Designing a nanobody against a PvuRts1 I-like protein

The target is the PvuRts1 I-like SET and RING associated domain-containing protein from Spiroplasma.

Target sequence: MSNSLIHEILKKKEITTDDRITFRTILDVISSLFTDENNISSLTGTYKISENEQVWFPNFVLDKNREKEILNGYATYPSKDLTKIFQVDTHKTTENRIKLSQKQKNLNLVVFGKFFEKEKIGYHFLGVFVFDRFADEDCKVMVYKRISKKCMLR

Starting nanobody sequence: QVQLQESGGGLVQAGDSLRLSCTTSGSSLSNLSVGWFRQAPGEEREFGASISSRGRTKYADSVKGRFTISRDNAKNTVYLQMNSLKAEDTAVYYCAANRFANTDEEDLYAYWGQGTQVTVSS

In silico complex, binder last:
Amino acid sequence: MSNSLIHEILKKKEITTDDRITFRTILDVISSLFTDENNISSLTGTYKISENEQVWFPNFVLDKNREKEILNGYATYPSKDLTKIFQVDTHKTTENRIKLSQKQKNLNLVVFGKFFEKEKIGYHFLGVFVFDRFADEDCKVMVYKRISKKCMLR
Amino acid sequence: QVQLQESGGGLVQAGDSLRLSCTTSGSSLSNLSVGWFRQAPGEEREFGASISSRGRTKYADSVKGRFTISRDNAKNTVYLQMNSLKAEDTAVYYCAANRFANTDEEDLYAYWGQGTQVTVSS
């Protein structure tokens, strides 16, 4: 990644989906955007920024493998317009899925999604998402919706 | 591999009924959830109705009570019975299928037909 792109992001203290920056690893995201000049990360636990704000690093299944991975019982992938993220898990009970959704109530997810397609491989900032709803009656598909194309950095 | 073919579209008067068919090939319908989506000119495609492989149904509020989705696995066909048609029902109707869930989320459907035009005149 270009140091000039990261520098401009840090100068404006804001990352947007228009910045078109790609990171190779989770560590690269954290060290570039969530680490102060003393190499101290501002994230705790499972990538928490604050009580109501957390960074999420989903691995997106390849488009060509999507149906296969869904049938195997676990897949994460975005909508075509990148305004939604679908998280499929058929191995959990409906009760456990509902409990998980309740823990995510009022939680903002700052998403850096990993693509595996050759032309866009790596982590991309997709925006800020919230849990929206289940797409199905058995609660196997969680739908997250984008609420912002940008995230303020600290 | 799964192929879908819609039929039964046409021009009707407001208040009329029309039945659309979606015939599947390349896989048994018994393994598929099928949905009907529609797109009016200049509009985004929207959910109409869906039916799971086990026969559970879901309807958009705009068609609930007027449209009925059903399946006949022996004929590999899903039907959309559209009653009390209105001008705002005018659209290209697409059937779509997936192998795991009854859902209104368009992006969860892997297989799509080419669409059939329904025009409701006043």

All structures and effects on binding are computed rather than measured, with each verdict resting on how a predicted interface is rated.

What happens when the nanobody receives the CDR3 substitution D107R? The mutant is expected to be a far weaker binder than the baseline, meaning the best design so far, here the starting sequence. D107 rests against target S79 and F86, whereas with arginine the nanobody cannot be placed reliably on the target. There are thus no new contacts to interpret, though the longer side chain and reversed charge are both plausible causes. D107 stays.

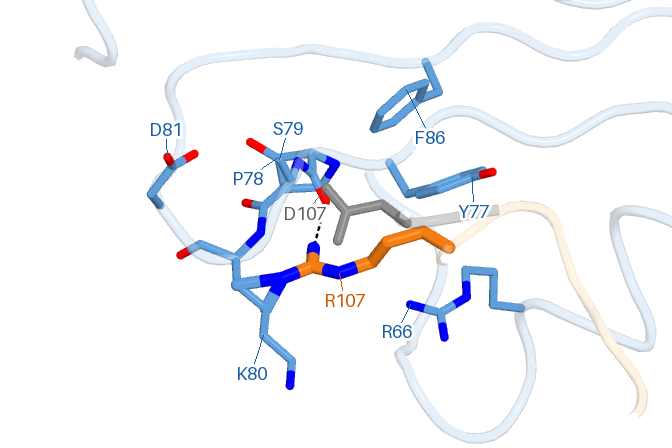
D107R near target Y77, S79, K80 and F86, with the old side chain in gray, the new one in orange and target residues in blue. Throughout, dashed lines are the polar contacts of just the one model drawn; the text goes by what most predictions agree on, which may be fewer bonds.

How does S53R, in CDR2, fare? It is predicted to diminish binding and is set aside. S53 has no lasting contact with the target, but the arginine reaches close to target K140. Repulsion between these positive charges is the likely cost.

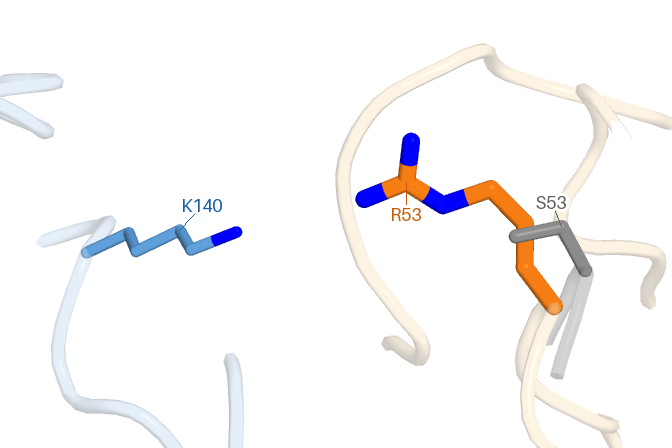
S53R beside target K140.

What does D107Q do? This mutant underperforms in silico, so the baseline stands. Glutamine preserves the contacts with target S79 and F86 and hydrogen-bonds to the backbone of target K80, while binder F100 gains contact with target V88 and T90. These gains do not explain the decline, which may reflect the loss of aspartate's charge or compact shape.

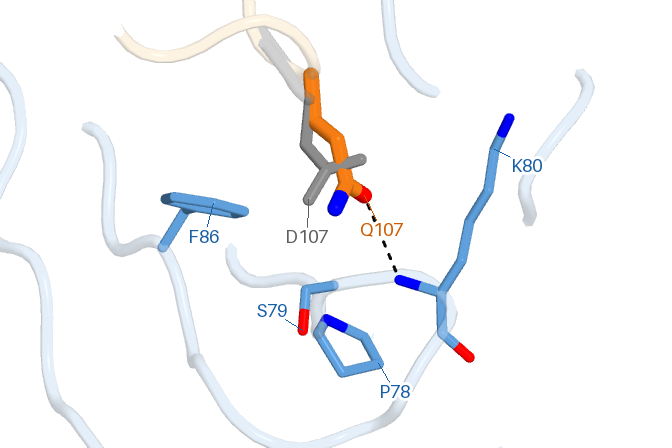
D107Q with target P78, S79, K80 and F86.

Does T57H, in CDR2, make a difference? It is predicted to be harmless but no better, and is not kept. Threonine and histidine each only graze target E137, so this side chain seems to contribute little to the interface.

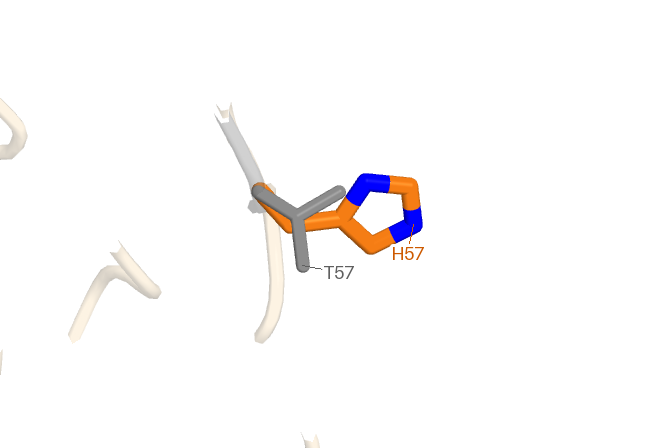
T57H, with no target residue near enough to be drawn.

What is the effect of Y111V, in CDR3? A weaker binder is expected. Y111 lies against target E67, on a helix, and forms a hydrogen bond with it. Valine is shorter, has no hydroxyl and holds no consistent contact with the target, which probably accounts for the loss. Y111 is retained.

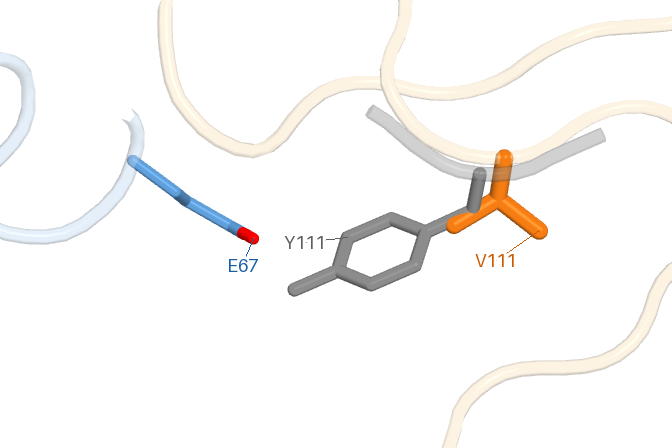
Y111V beside target E67.

How does the CDR2 pair R54S+K58R compare with the baseline? It is predicted to boost binding and becomes the new baseline. Neither arginine nor serine at binder position 54 makes a stable target contact, and R58 sits near the like-charged target R133 just as K58 does. The contacts therefore leave the gain unexplained. Removing a positive charge might help near target R133 and K140, but neither substitution is tested alone, so neither can take the credit.

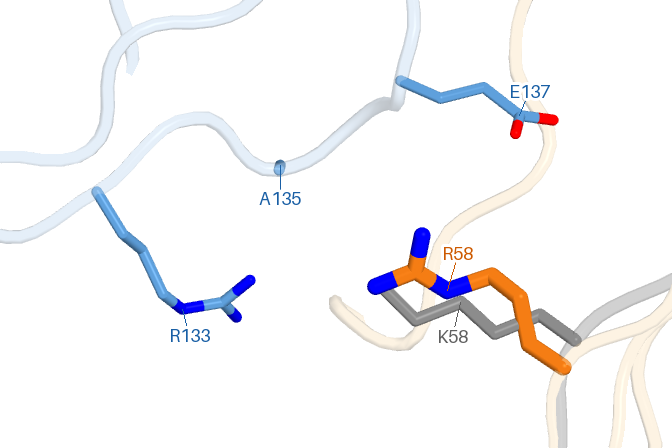
K58R with target R133, A135 and E137.

What comes of F100Y+A101F, in CDR3? The pair performs about as well as the baseline in silico and is not adopted. Where A101 only brushes target D136, F101 nestles among target I70, V88, D136, K140 and V141. At binder position 100, tyrosine keeps target I70 and adds L71, but gives up V141 and a backbone hydrogen bond to K140. Binder R99 also loses its salt bridge to target E67 and its contact with L71. The gains and losses appear to cancel.

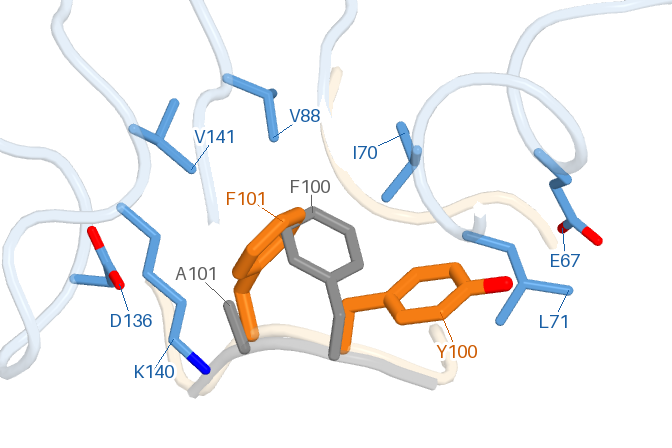
F100Y+A101F among target E67, I70, L71, V88, D136, K140 and V141.

How does the interface respond to A110D, in CDR3? Predicted binding is essentially unchanged, and the baseline stays. A110 makes only glancing contact with target E67. Aspartate forms a salt bridge with target R66, but also brings its negative charge close to E67. With opposite charges adjacent on the target helix, attraction to one plausibly offsets repulsion from the other.

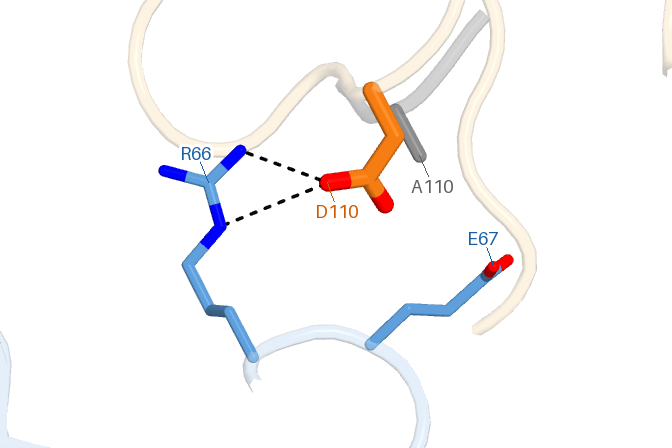
A110D beside target R66 and E67.

What about S28A, in CDR1? The mutant is expected to bind about as well as the baseline and is not carried forward. Neither serine nor alanine engages the target in a sustained way. Elsewhere, binder F100 picks up contact with target V88, without evident benefit.

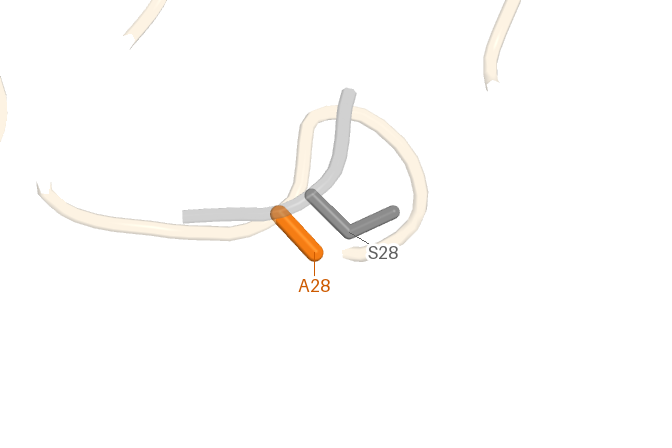
S28A, with no target residue within drawing range.

What follows from F100G? The substitution is predicted to be harmful, and F100 stays. The phenylalanine presses against target I70 and V141, and its backbone hydrogen-bonds to target K140; glycine merely skims I70. Binder A101 gains contact with target D136, but binder E105 and L108 lose their close packing with target R133 and V141, respectively. Removing the ring probably both uncovers a hydrophobic patch and loosens the surrounding CDR3 loop.

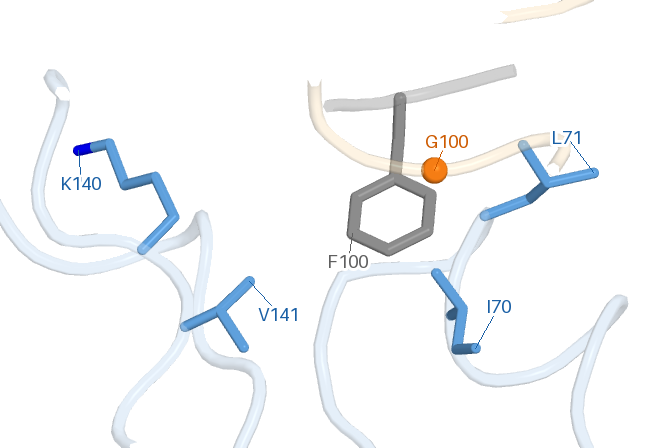
F100G with target I70, L71, K140 and V141.

Does S28P change the prediction? It comes out level with the baseline in silico and is left behind. Proline, like serine, has no persistent target contact here. Since both alanine and the much more restrictive proline are tolerated, the interface seems to depend little on this CDR1 position.

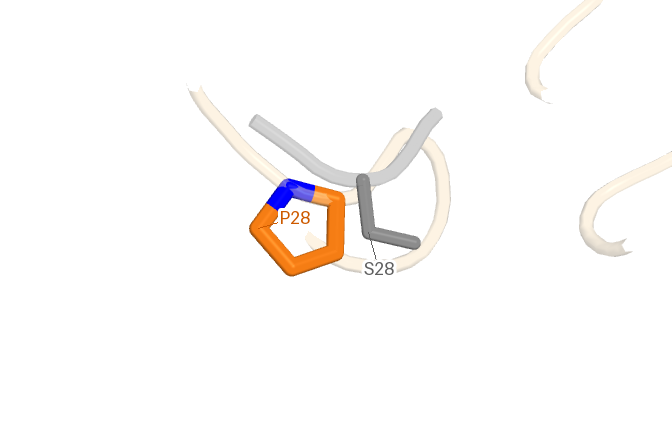
S28P, with no target residue close enough to appear.

How does R99Y, in CDR3, turn out? It is predicted to diminish binding sharply, so R99 remains. Arginine forms a salt bridge with target E67 and leans on target L71, using both its charged tip and its long stem. Tyrosine hardly reaches either residue. A rigid, neutral ring apparently cannot reproduce either part of arginine's grip on this helix.

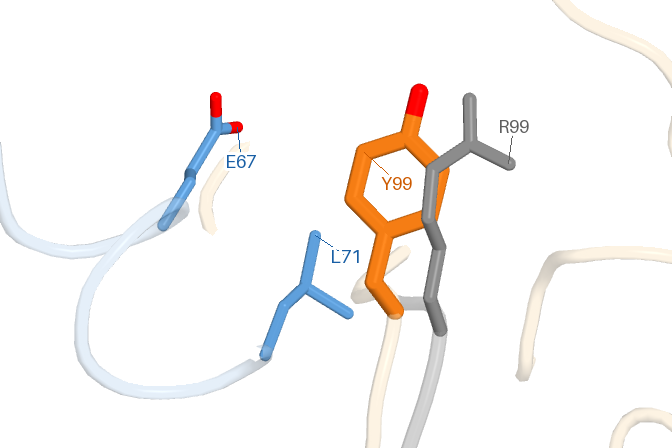
R99Y beside target E67 and L71.

What happens with R99D+Y111F? This mutant is expected to be a weaker binder and is dropped. D99 still touches target L71 but loses the salt bridge to target E67, while F111 still lies against E67 but lacks the hydrogen bond. New contacts from binder F100 to target V88 and from binder A101 to target D136 do not make up the difference. Losing the polar bonds to E67 is a likely cause, though the blame cannot be divided. The decline is smaller than for R99Y, suggesting that the salt bridge is not all that matters at position 99 and that contact with L71 may count too.

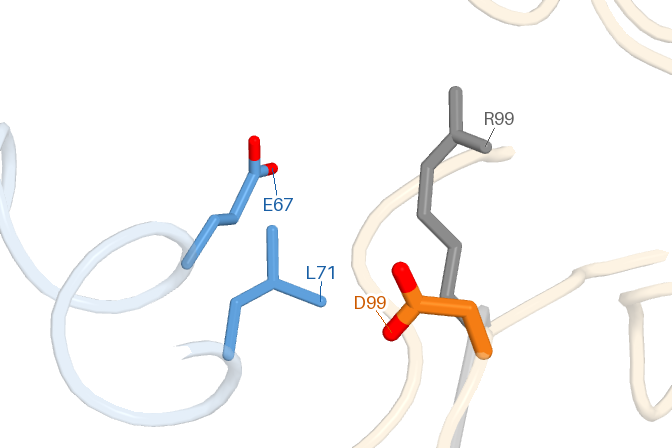
R99D beside target E67 and L71.

Where does D107W leave the design? It underperforms the baseline in silico and is not kept. Tryptophan maintains contact with target S79 and F86 and adds K80, and binder E105 gains contact with target A135. However, the backbone hydrogen bond that D107 makes to target Y77 in this baseline disappears. Arginine, glutamine and tryptophan are all larger than aspartate and lack its negative charge, so a small acidic residue seems to suit this spot near target K80, even without a salt bridge.

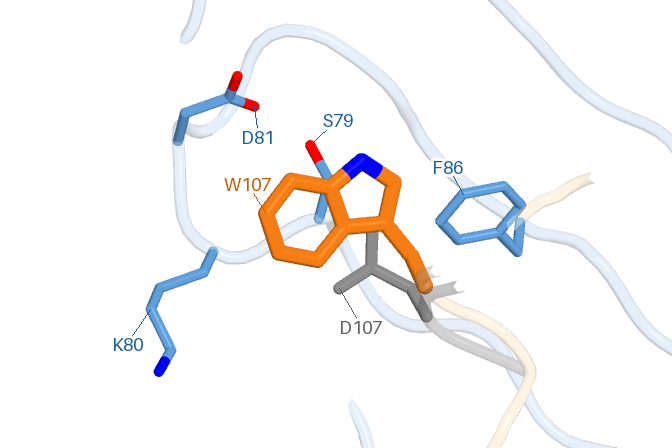
D107W with target S79, K80, D81 and F86.

What does A110P bring? It is predicted to be helpful, and it joins R54S+K58R in the baseline. Proline, like alanine, has only marginal contact with target E67, so the contacts offer no explanation. Because proline restricts the backbone, one possibility is that it steadies CDR3 in a shape that fits the target.

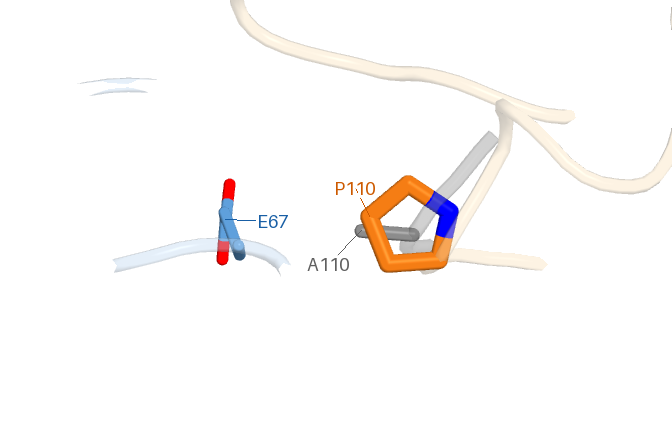
A110P beside target E67.

How does A101F fare as a single substitution? The mutant outperforms the baseline in silico and replaces it. Alanine scarcely meets target D136, whereas the phenyl ring settles against target I70, V88, D136, K140 and V141, probably filling a partly hydrophobic hollow. Binder F100 gains contact with target E67 and L71. Binder R99 loses L71 but keeps its salt bridge to E67, which is lost in F100Y+A101F. This suggests that F100Y masks the benefit in that pair, although the present mutant also carries A110P, so the comparison is imperfect.

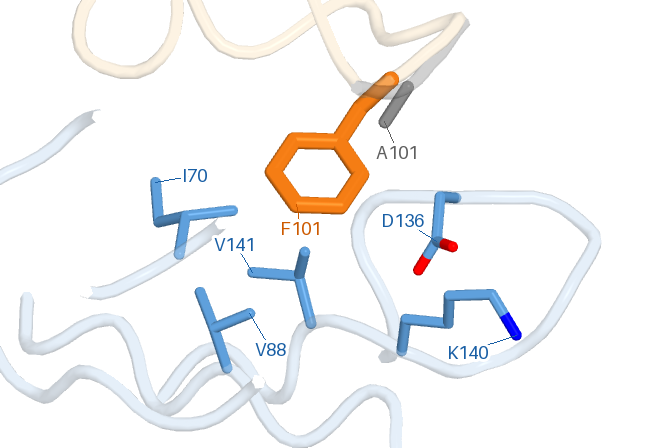
A101F among target I70, V88, D136, K140 and V141.

What is the result of L108P, in CDR3? A much weaker binder is expected, and L108 stays. Leucine spans target Y77, F86 and V141, all on strands, while proline holds on to F86 alone. Binder T103 gains packing against target A135, and the backbone of binder D107 hydrogen-bonds to target R66, but these do not compensate. Proline probably leaves the hydrophobic surface poorly covered and may also distort the loop.

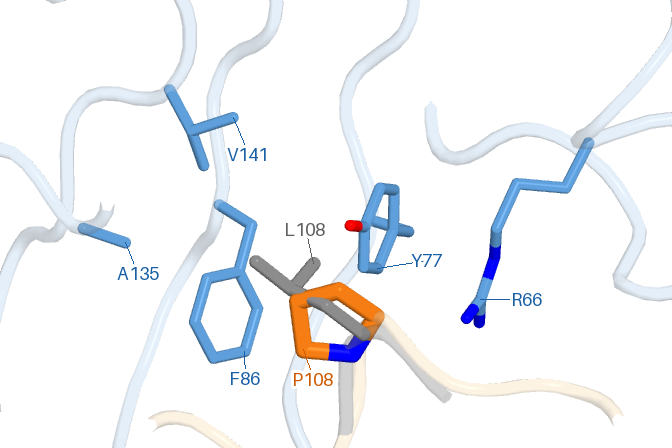
L108P with target R66, Y77, F86, A135 and V141.

The best design overall carries R54S+K58R+A101F+A110P. It is expected to be a far stronger binder than the starting nanobody, and its interface is predicted with confidence.

Final sequence: QVQLQESGGGLVQAGDSLRLSCTTSGSSLSNLSVGWFRQAPGEEREFGASISSSGRTRYADSVKGRFTISRDNAKNTVYLQMNSLKAEDTAVYYCAANRFFNTDEEDLYPYWGQGTQVTVSS

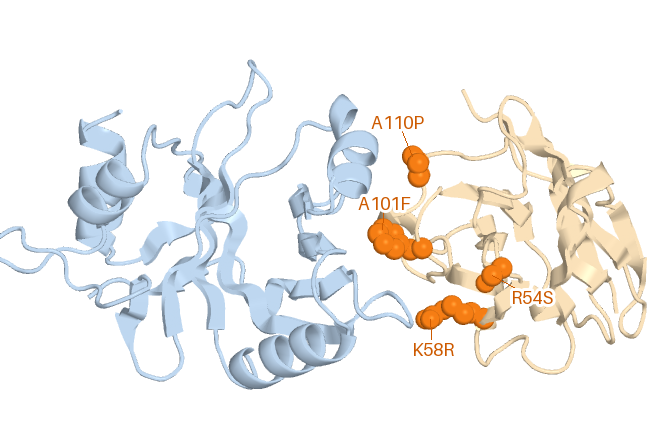
The whole final complex, with the target in pale blue, the binder in pale orange and the side chains that differ from the start as orange spheres.

The predictions favor a binder that meets this target mainly through CDR3, with large hydrophobic side chains covering its nonpolar surface. Leucine at binder position 108 suits target Y77, F86 and V141. Phenylalanine at 100 lies along the target helix at E67, I70 and L71, and phenylalanine at 101 reaches between target I70, V88 and V141.

Around these, the predictions favor well-matched polar groups: arginine at binder position 99 and tyrosine at 111 to bond with target E67, and a compact aspartate at 107 beside target S79 and F86. The modelled interface also retains salt bridges from binder R56 to target E137 and D138, from binder D104 to target R133, and from binder E105 to target K84 and R133, plus a hydrogen bond from binder T103 to the backbone of target A135, though no mutant tests these positions. Proline at binder position 110 and the pair R54S+K58R are favored for reasons the contacts do not reveal, while positions 28 and 57 tolerate the substitutions tried.

The predictions disfavor shrinking binder F100 or Y111, putting proline at 108, trading R99 for tyrosine, replacing D107 with a larger neutral or positive residue, and placing a positive charge at 53 near target K140. Extra contacts alone do not ensure better predicted binding, particularly when they cost an existing polar bond or bring like charges together.